The target was the damage-inducible protein DinB from Thalassospira: MNFNDYGRCMATFNSWQNSVLFDLCAQIGDLERRHDRGMFFGSIHNTLNHILYVDLRILTILRTGEAGPFEPTTIVADDFETLKAMRVEIDTEITEFVESTDHSWQDEIRELPFPDGVTRKLPRQLFLVQLFNHQTHHRSQITSELHKMGLDYGNTDVPYTPDLPLY

The starting design was an 81-residue minibinder: SEEERREEVKRILERLADKIEKDDPEAAEKLRELVEEYPDKIPEKLGKVFSEDNKGFINLLFFDPRLAIKLVRVMVELVRK

A model of the two together, with the target as the first chain:
Amino acid sequence: MNFNDYGRCMATFNSWQNSVLFDLCAQIGDLERRHDRGMFFGSIHNTLNHILYVDLRILTILRTGEAGPFEPTTIVADDFETLKAMRVEIDTEITEFVESTDHSWQDEIRELPFPDGVTRKLPRQLFLVQLFNHQTHHRSQITSELHKMGLDYGNTDVPYTPDLPLY
Amino acid sequence: SEEERREEVKRILERLADKIEKDDPEAAEKLRELVEEYPDKIPEKLGKVFSEDNKGFINLLFFDPRLAIKLVRVMVELVRK
């Protein structure tokens, strides 16, 4: 499997998982989304915003080479309808982006200063890997809360992705 | 104050419209219309997002005009409801 196949698979998987997650988050209502559950970012609402903020940041870095200081508690949308619409738009953007890369782009080294004060030289493809890894990590924080609430978030395994764009 | 926050949001949105105008004048025009048509709704729906306390989002919009245009269109459609 080459990196473009990986990217298409993961973009499709992410869109599927985000669609399921946001449908469940819609069902629990605004008060439950905003309730401080002791999560790393406090609430489901804040965690959904953080995922989207980091996606936007990574896409910006990949397009322009920079994104400004990292502000992890940034909100992208305060109301849920806007947040959901933006999630859908950015999932489409991620799909389009993975379709546009080639081997030369993927292997290009980028420098990025990290919050720990260390500047790292990393290939561009690693930032796409991190985008998908970061989404999965924080989605699992949210699905853990949904499970405690008695909600079934279904299958989260990559091979179960509907219409997986391989073969 | 509420008035100061409203003026800050308006100023930021006007700067964003100026930034994206060359790439998408229709989106820029819609953003300016939003600022003029719905002055009371702007701070309520967008005030927390367009705030000095939320610099991370504002910085992204100005670093990436293509992305800013997409997000602005989403915001404009939802505010009008």

The site combined a nonpolar patch (Leu56, Ile75, Val76, Met86, Ile90) with charged residues such as Arg63, Asp78, Glu89 and Glu93. The binder covered it with its third, fourth and fifth helices and their connecting loops. All structures and outcomes here came from computation, with no assay behind them. Each candidate was compared with the template, meaning the best design so far.

The D64S variant was predicted to bind about as tightly as the starting template. In a binder loop, Asp64 had rested against the target's Thr60 and formed a salt bridge with its Arg63. Serine kept only the Thr60 contact, but new packing by the binder's Arg66 and Leu67 may have offset the loss. The change was not kept.

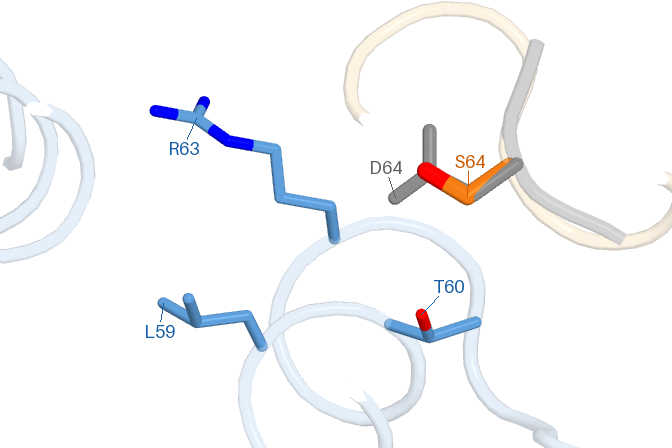
D64S is shown with the old side chain in gray, the new one in orange, and target residues Leu59, Thr60 and Arg63 in blue. In every panel, a dashed line is a polar contact in that particular model; some don't hold up in repeat predictions, and the text doesn't count them.

Once L34V was made, the binder was expected to grip the target far more tightly than the template did. Position 34 lay in the binder's second helix, where neither leucine nor the smaller valine made a lasting contact with the target. The contacts did not explain the gain, although an effect on the binder's own packing was possible. This candidate became the template.

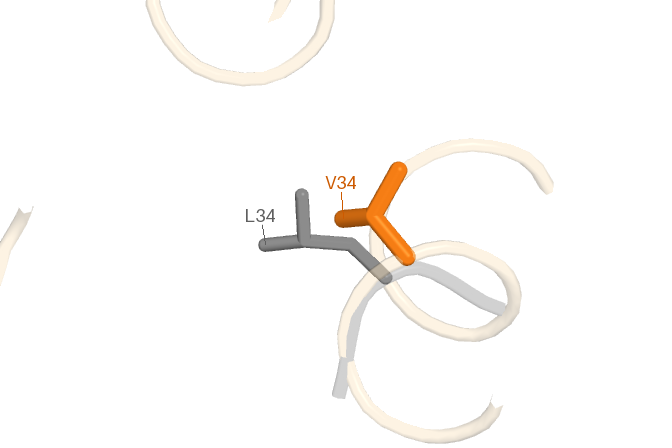
L34V is shown with no target residue near enough to draw.

When D64S was introduced into the Val34 template, the modelled complex was weaker. Here Asp64 had made a hydrogen bond to the target's Thr60 as well as the salt bridge to Arg63. Serine still touched Thr60 but lost both polar interactions, which probably accounted for the decline. The cost of the same change thus depended on the design that received it.

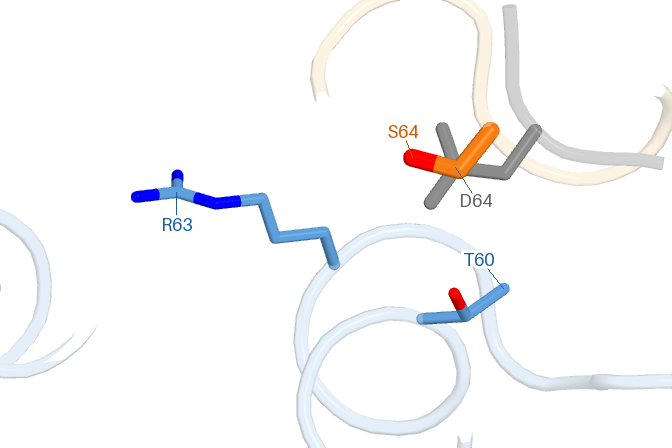
D64S is shown beside target residues Thr60 and Arg63.

Binding was evaluated for K70H, which was predicted to hurt it. From the binder's fifth helix, Lys70 had formed salt bridges with the target's Glu89 and Glu93. Histidine touched only Glu89, forming a hydrogen bond with it. Being shorter and mostly uncharged, it was presumably a poorer partner for this acidic stretch, and lysine stayed.

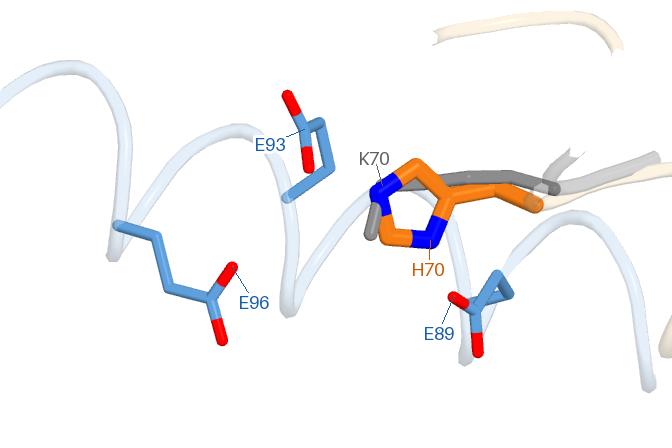
K70H is shown with target residues Glu89, Glu93 and Glu96.

In this binder, L46Y boosted predicted binding. Leu46, in the third helix, had no consistent contact with the target, whereas the longer tyrosine reached the target's Thr82. The binder's Lys45 also gained salt bridges to the target's Asp79 and Glu81, and binder Leu78 settled against that same glutamate. The benefit may have come from the ring, these neighboring contacts or both. The template now carried Val34 and Tyr46.

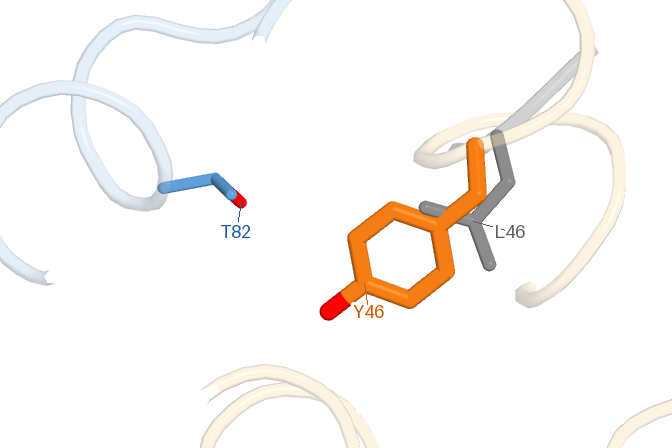
L46Y is shown next to target residue Thr82.

Binding-wise, the K48V variant was predicted to be severely impaired. Lys48, in the binder's third helix, had lain against the target's Asp78 and paired with its charge. Short, neutral valine found no stable partner, and the binder's Arg66 also lost its packing against the target's Arg63. The missing salt bridge was the likeliest cause, and the change was dropped.

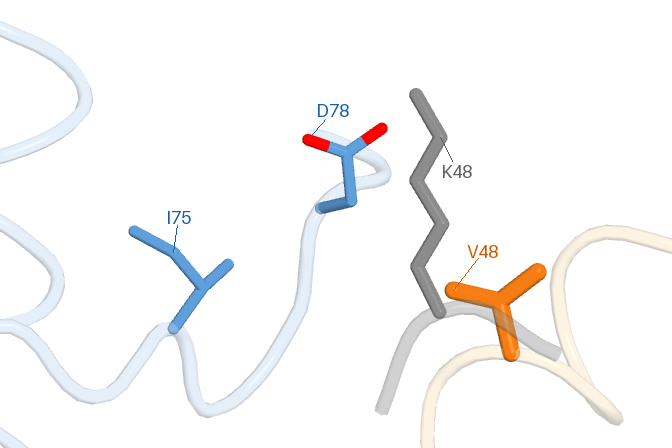
K48V is shown with target residues Ile75 and Asp78.

The L60T variant was computed to bind about as tightly as the template. In the binder's fourth helix, leucine had nestled among the target's Tyr53, Leu56, Arg57, Thr60 and Ala67, while threonine reached only Leu56. The contacts did not reveal why so much packing could be lost at no evident cost. The template kept leucine.

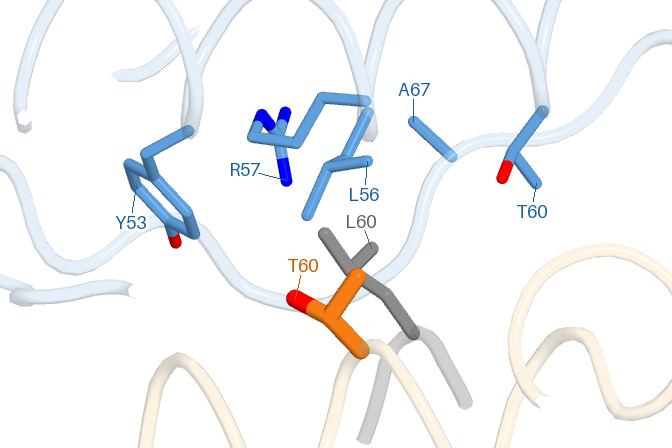
L60T is shown among target residues Tyr53, Leu56, Arg57, Thr60 and Ala67.

Once M75W was made, the binder's predicted grip remained much like the template's. Methionine and tryptophan both leaned on the target's Met86 from the fifth helix, and the binder's Leu78 added a contact with the target's Ala85. The larger ring apparently did the same job as methionine, and it was not adopted.

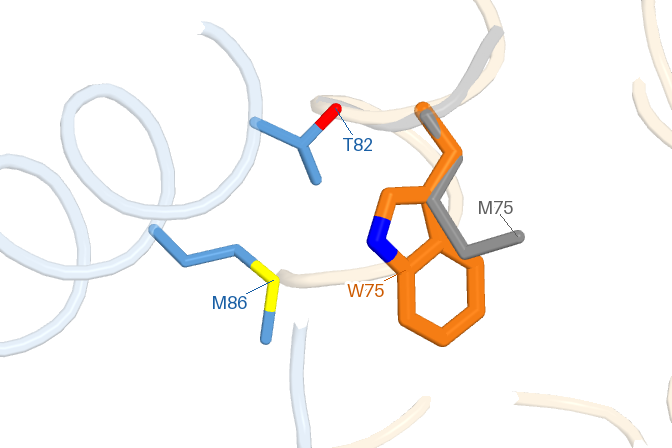
M75W is shown beside target residues Thr82 and Met86.

When K45V was introduced, the complex was predicted to be far weaker. Lys45, in the binder's third helix, had bridged to the target's Asp79 and Glu81. The variant could not be placed reliably on the target, so its contacts were unknown. Valine cannot form salt bridges, which suggested that this template relied on them. Lysine was retained.

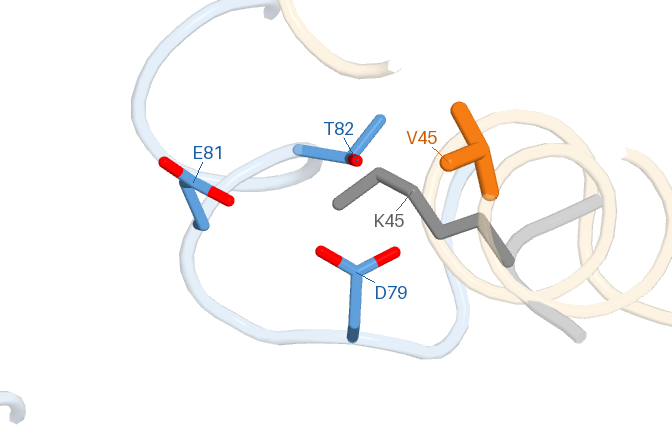
K45V is laid onto the earlier design's pose, with target residues Asp79, Glu81 and Thr82.

Binding was computed for F63I, which neither helped nor hurt. Phe63, in the binder's fourth helix, had touched the target's Glu66 and Ala67. Isoleucine kept both and added Thr60 and Thr64, while the binder's Arg66 lost contact with the target's Arg63. Either nonpolar shape seemed adequate, and the template stood.

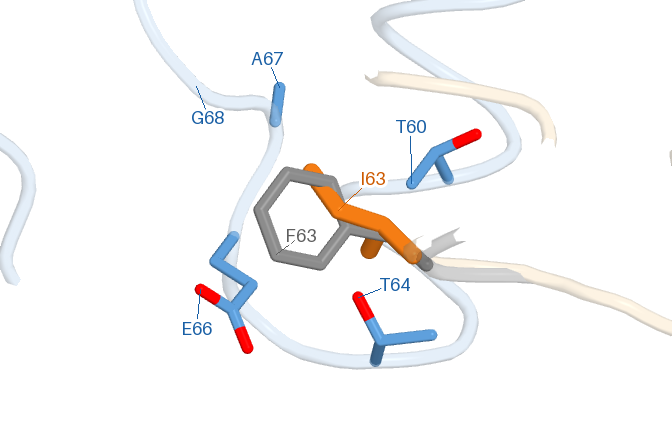
F63I is shown with target residues Thr60, Thr64, Glu66, Ala67 and Gly68.

In this binder, K81M did not appreciably alter predicted binding. The binder's terminal residue only grazed the target's Glu81, whether it was lysine or methionine. With no salt bridge to break, removing the charge probably cost little. The change was set aside.

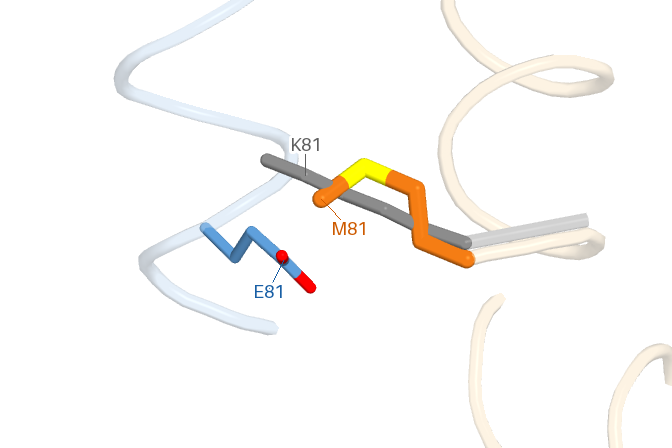
K81M is shown near target residue Glu81.

Binding-wise, the R66K variant was essentially unchanged in the prediction. Arg66, in the binder's fifth helix, had formed a salt bridge with the target's Glu93 but also pressed against its positively charged Arg63. Lysine engaged neither consistently. Losing an attraction and a repulsion together may have evened out, and the template kept arginine.

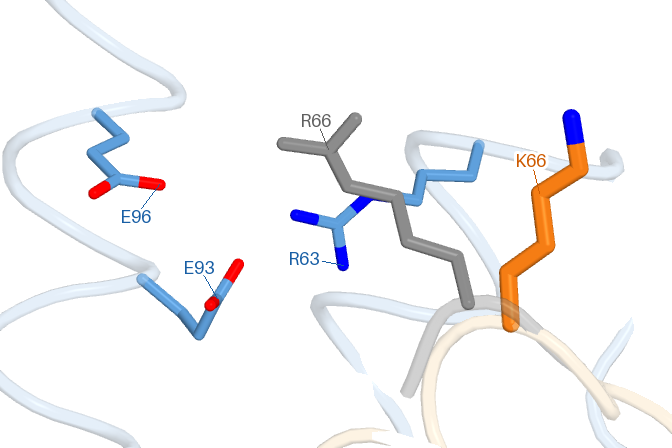
R66K is shown with target residues Arg63, Glu93 and Glu96.

The D64L variant was predicted to bind less tightly than the template. The binder's Asp64 had by now packed against the target's Thr60, Arg63 and Thr64 while holding its salt bridge. Leucine still touched Thr60 and Arg63 but gave up Thr64 and the bridge, and binder Lys70 lost its packing on target Glu93. Similar shape apparently could not replace the negative charge, so aspartate remained.

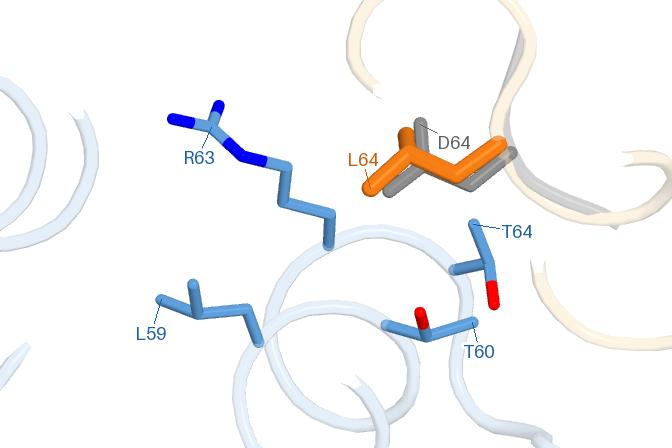
D64L is shown beside target residues Leu59, Thr60, Arg63 and Thr64.

Once F57A was made, the binder was expected to hold the target about as firmly as before. Phe57, in the fourth helix, had covered the target's Leu56 and Val76, whereas alanine merely brushed Thr74 and Ile75. New packing of binder Asn54 on target Ile75, and of binder Val74 on target Thr82, may have compensated. The change was not carried forward.

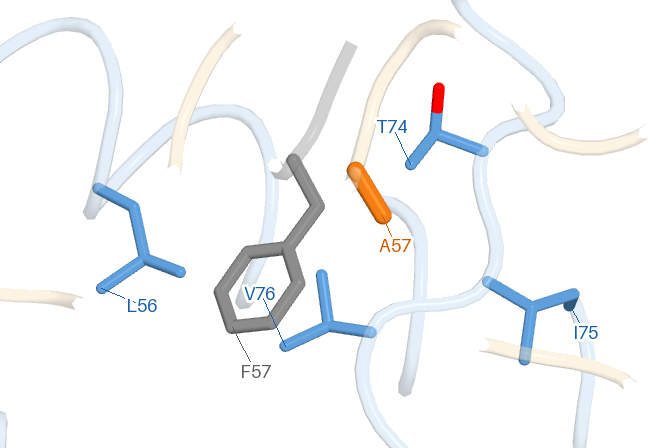
F57A is shown with target residues Leu56, Thr74, Ile75 and Val76.

When D64H was introduced, the computed complex was weaker. Like aspartate, histidine touched the target's Thr60, Arg63 and Thr64, but it formed no salt bridge. Contacts elsewhere were both gained and lost, which blurred the cause. Still, the missing negative charge was shared with serine and leucine, making it the simplest explanation in templates carrying Val34. Asp64 stayed.

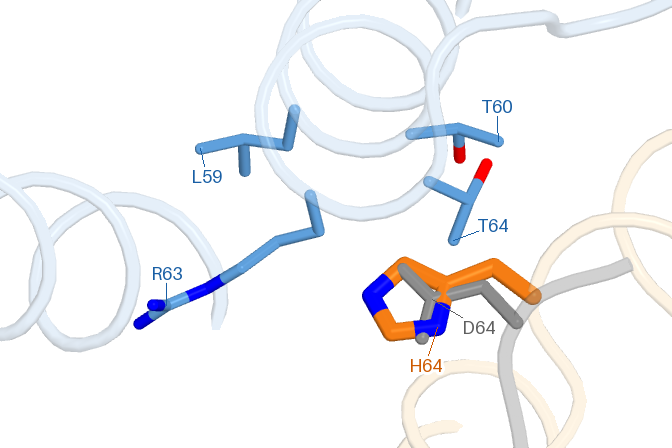
D64H is shown with target residues Leu59, Thr60, Arg63 and Thr64.

Binding was modelled for L67P, which brought neither gain nor loss. Leu67, in the binder's fifth helix, had rested on the target's Leu56, while proline only skimmed Leu56 and Thr60. Proline usually disrupts helices, but its position near the start of this one may have made it tolerable. Leucine was kept.

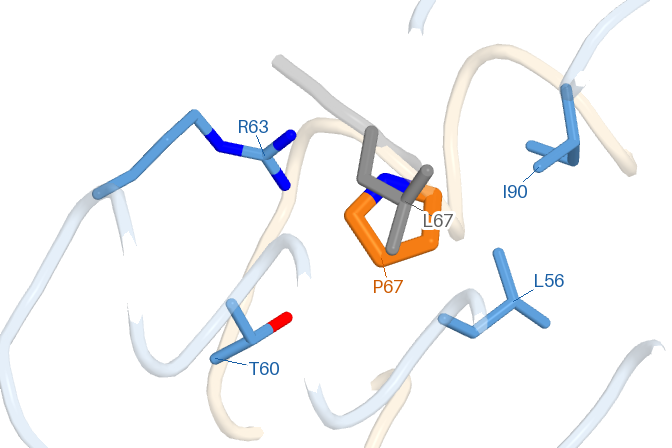
L67P is shown near target residues Leu56, Thr60, Arg63 and Ile90.

The best design overall carried L34V and L46Y and was predicted to bind far better than the start: SEEERREEVKRILERLADKIEKDDPEAAEKLREVVEEYPDKIPEKYGKVFSEDNKGFINLLFFDPRLAIKLVRVMVELVRK

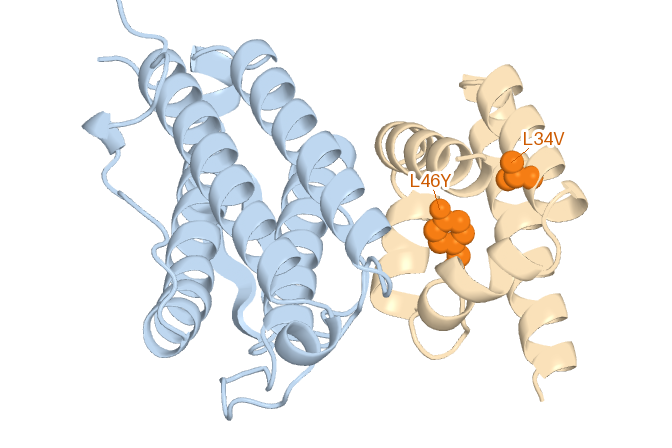
The whole final complex is shown with the target in pale blue, the binder in pale orange, and the side chains that differ from the start as orange spheres.

Taken together, the predictions favored a binder that matched this target's charges. That meant lysine at position 45 for the target's Asp79 and Glu81, at 48 for its Asp78, and at 70 for its Glu89, Glu93 and Glu96, along with aspartate at 64 for its Arg63. They also favored tyrosine at 46, within reach of the target's Thr82, and valine at 34, which helped greatly without a direct contact.

The binder's nonpolar positions 57, 60, 63, 67 and 75 each tolerated the one substitution tried, as did Arg66 and Lys81, although these changes were never combined. The changes to avoid, by these predictions, were those that removed a well-paired charge: valine at 45 or 48 above all, histidine at 70, and, with Val34 in place, a neutral residue at 64.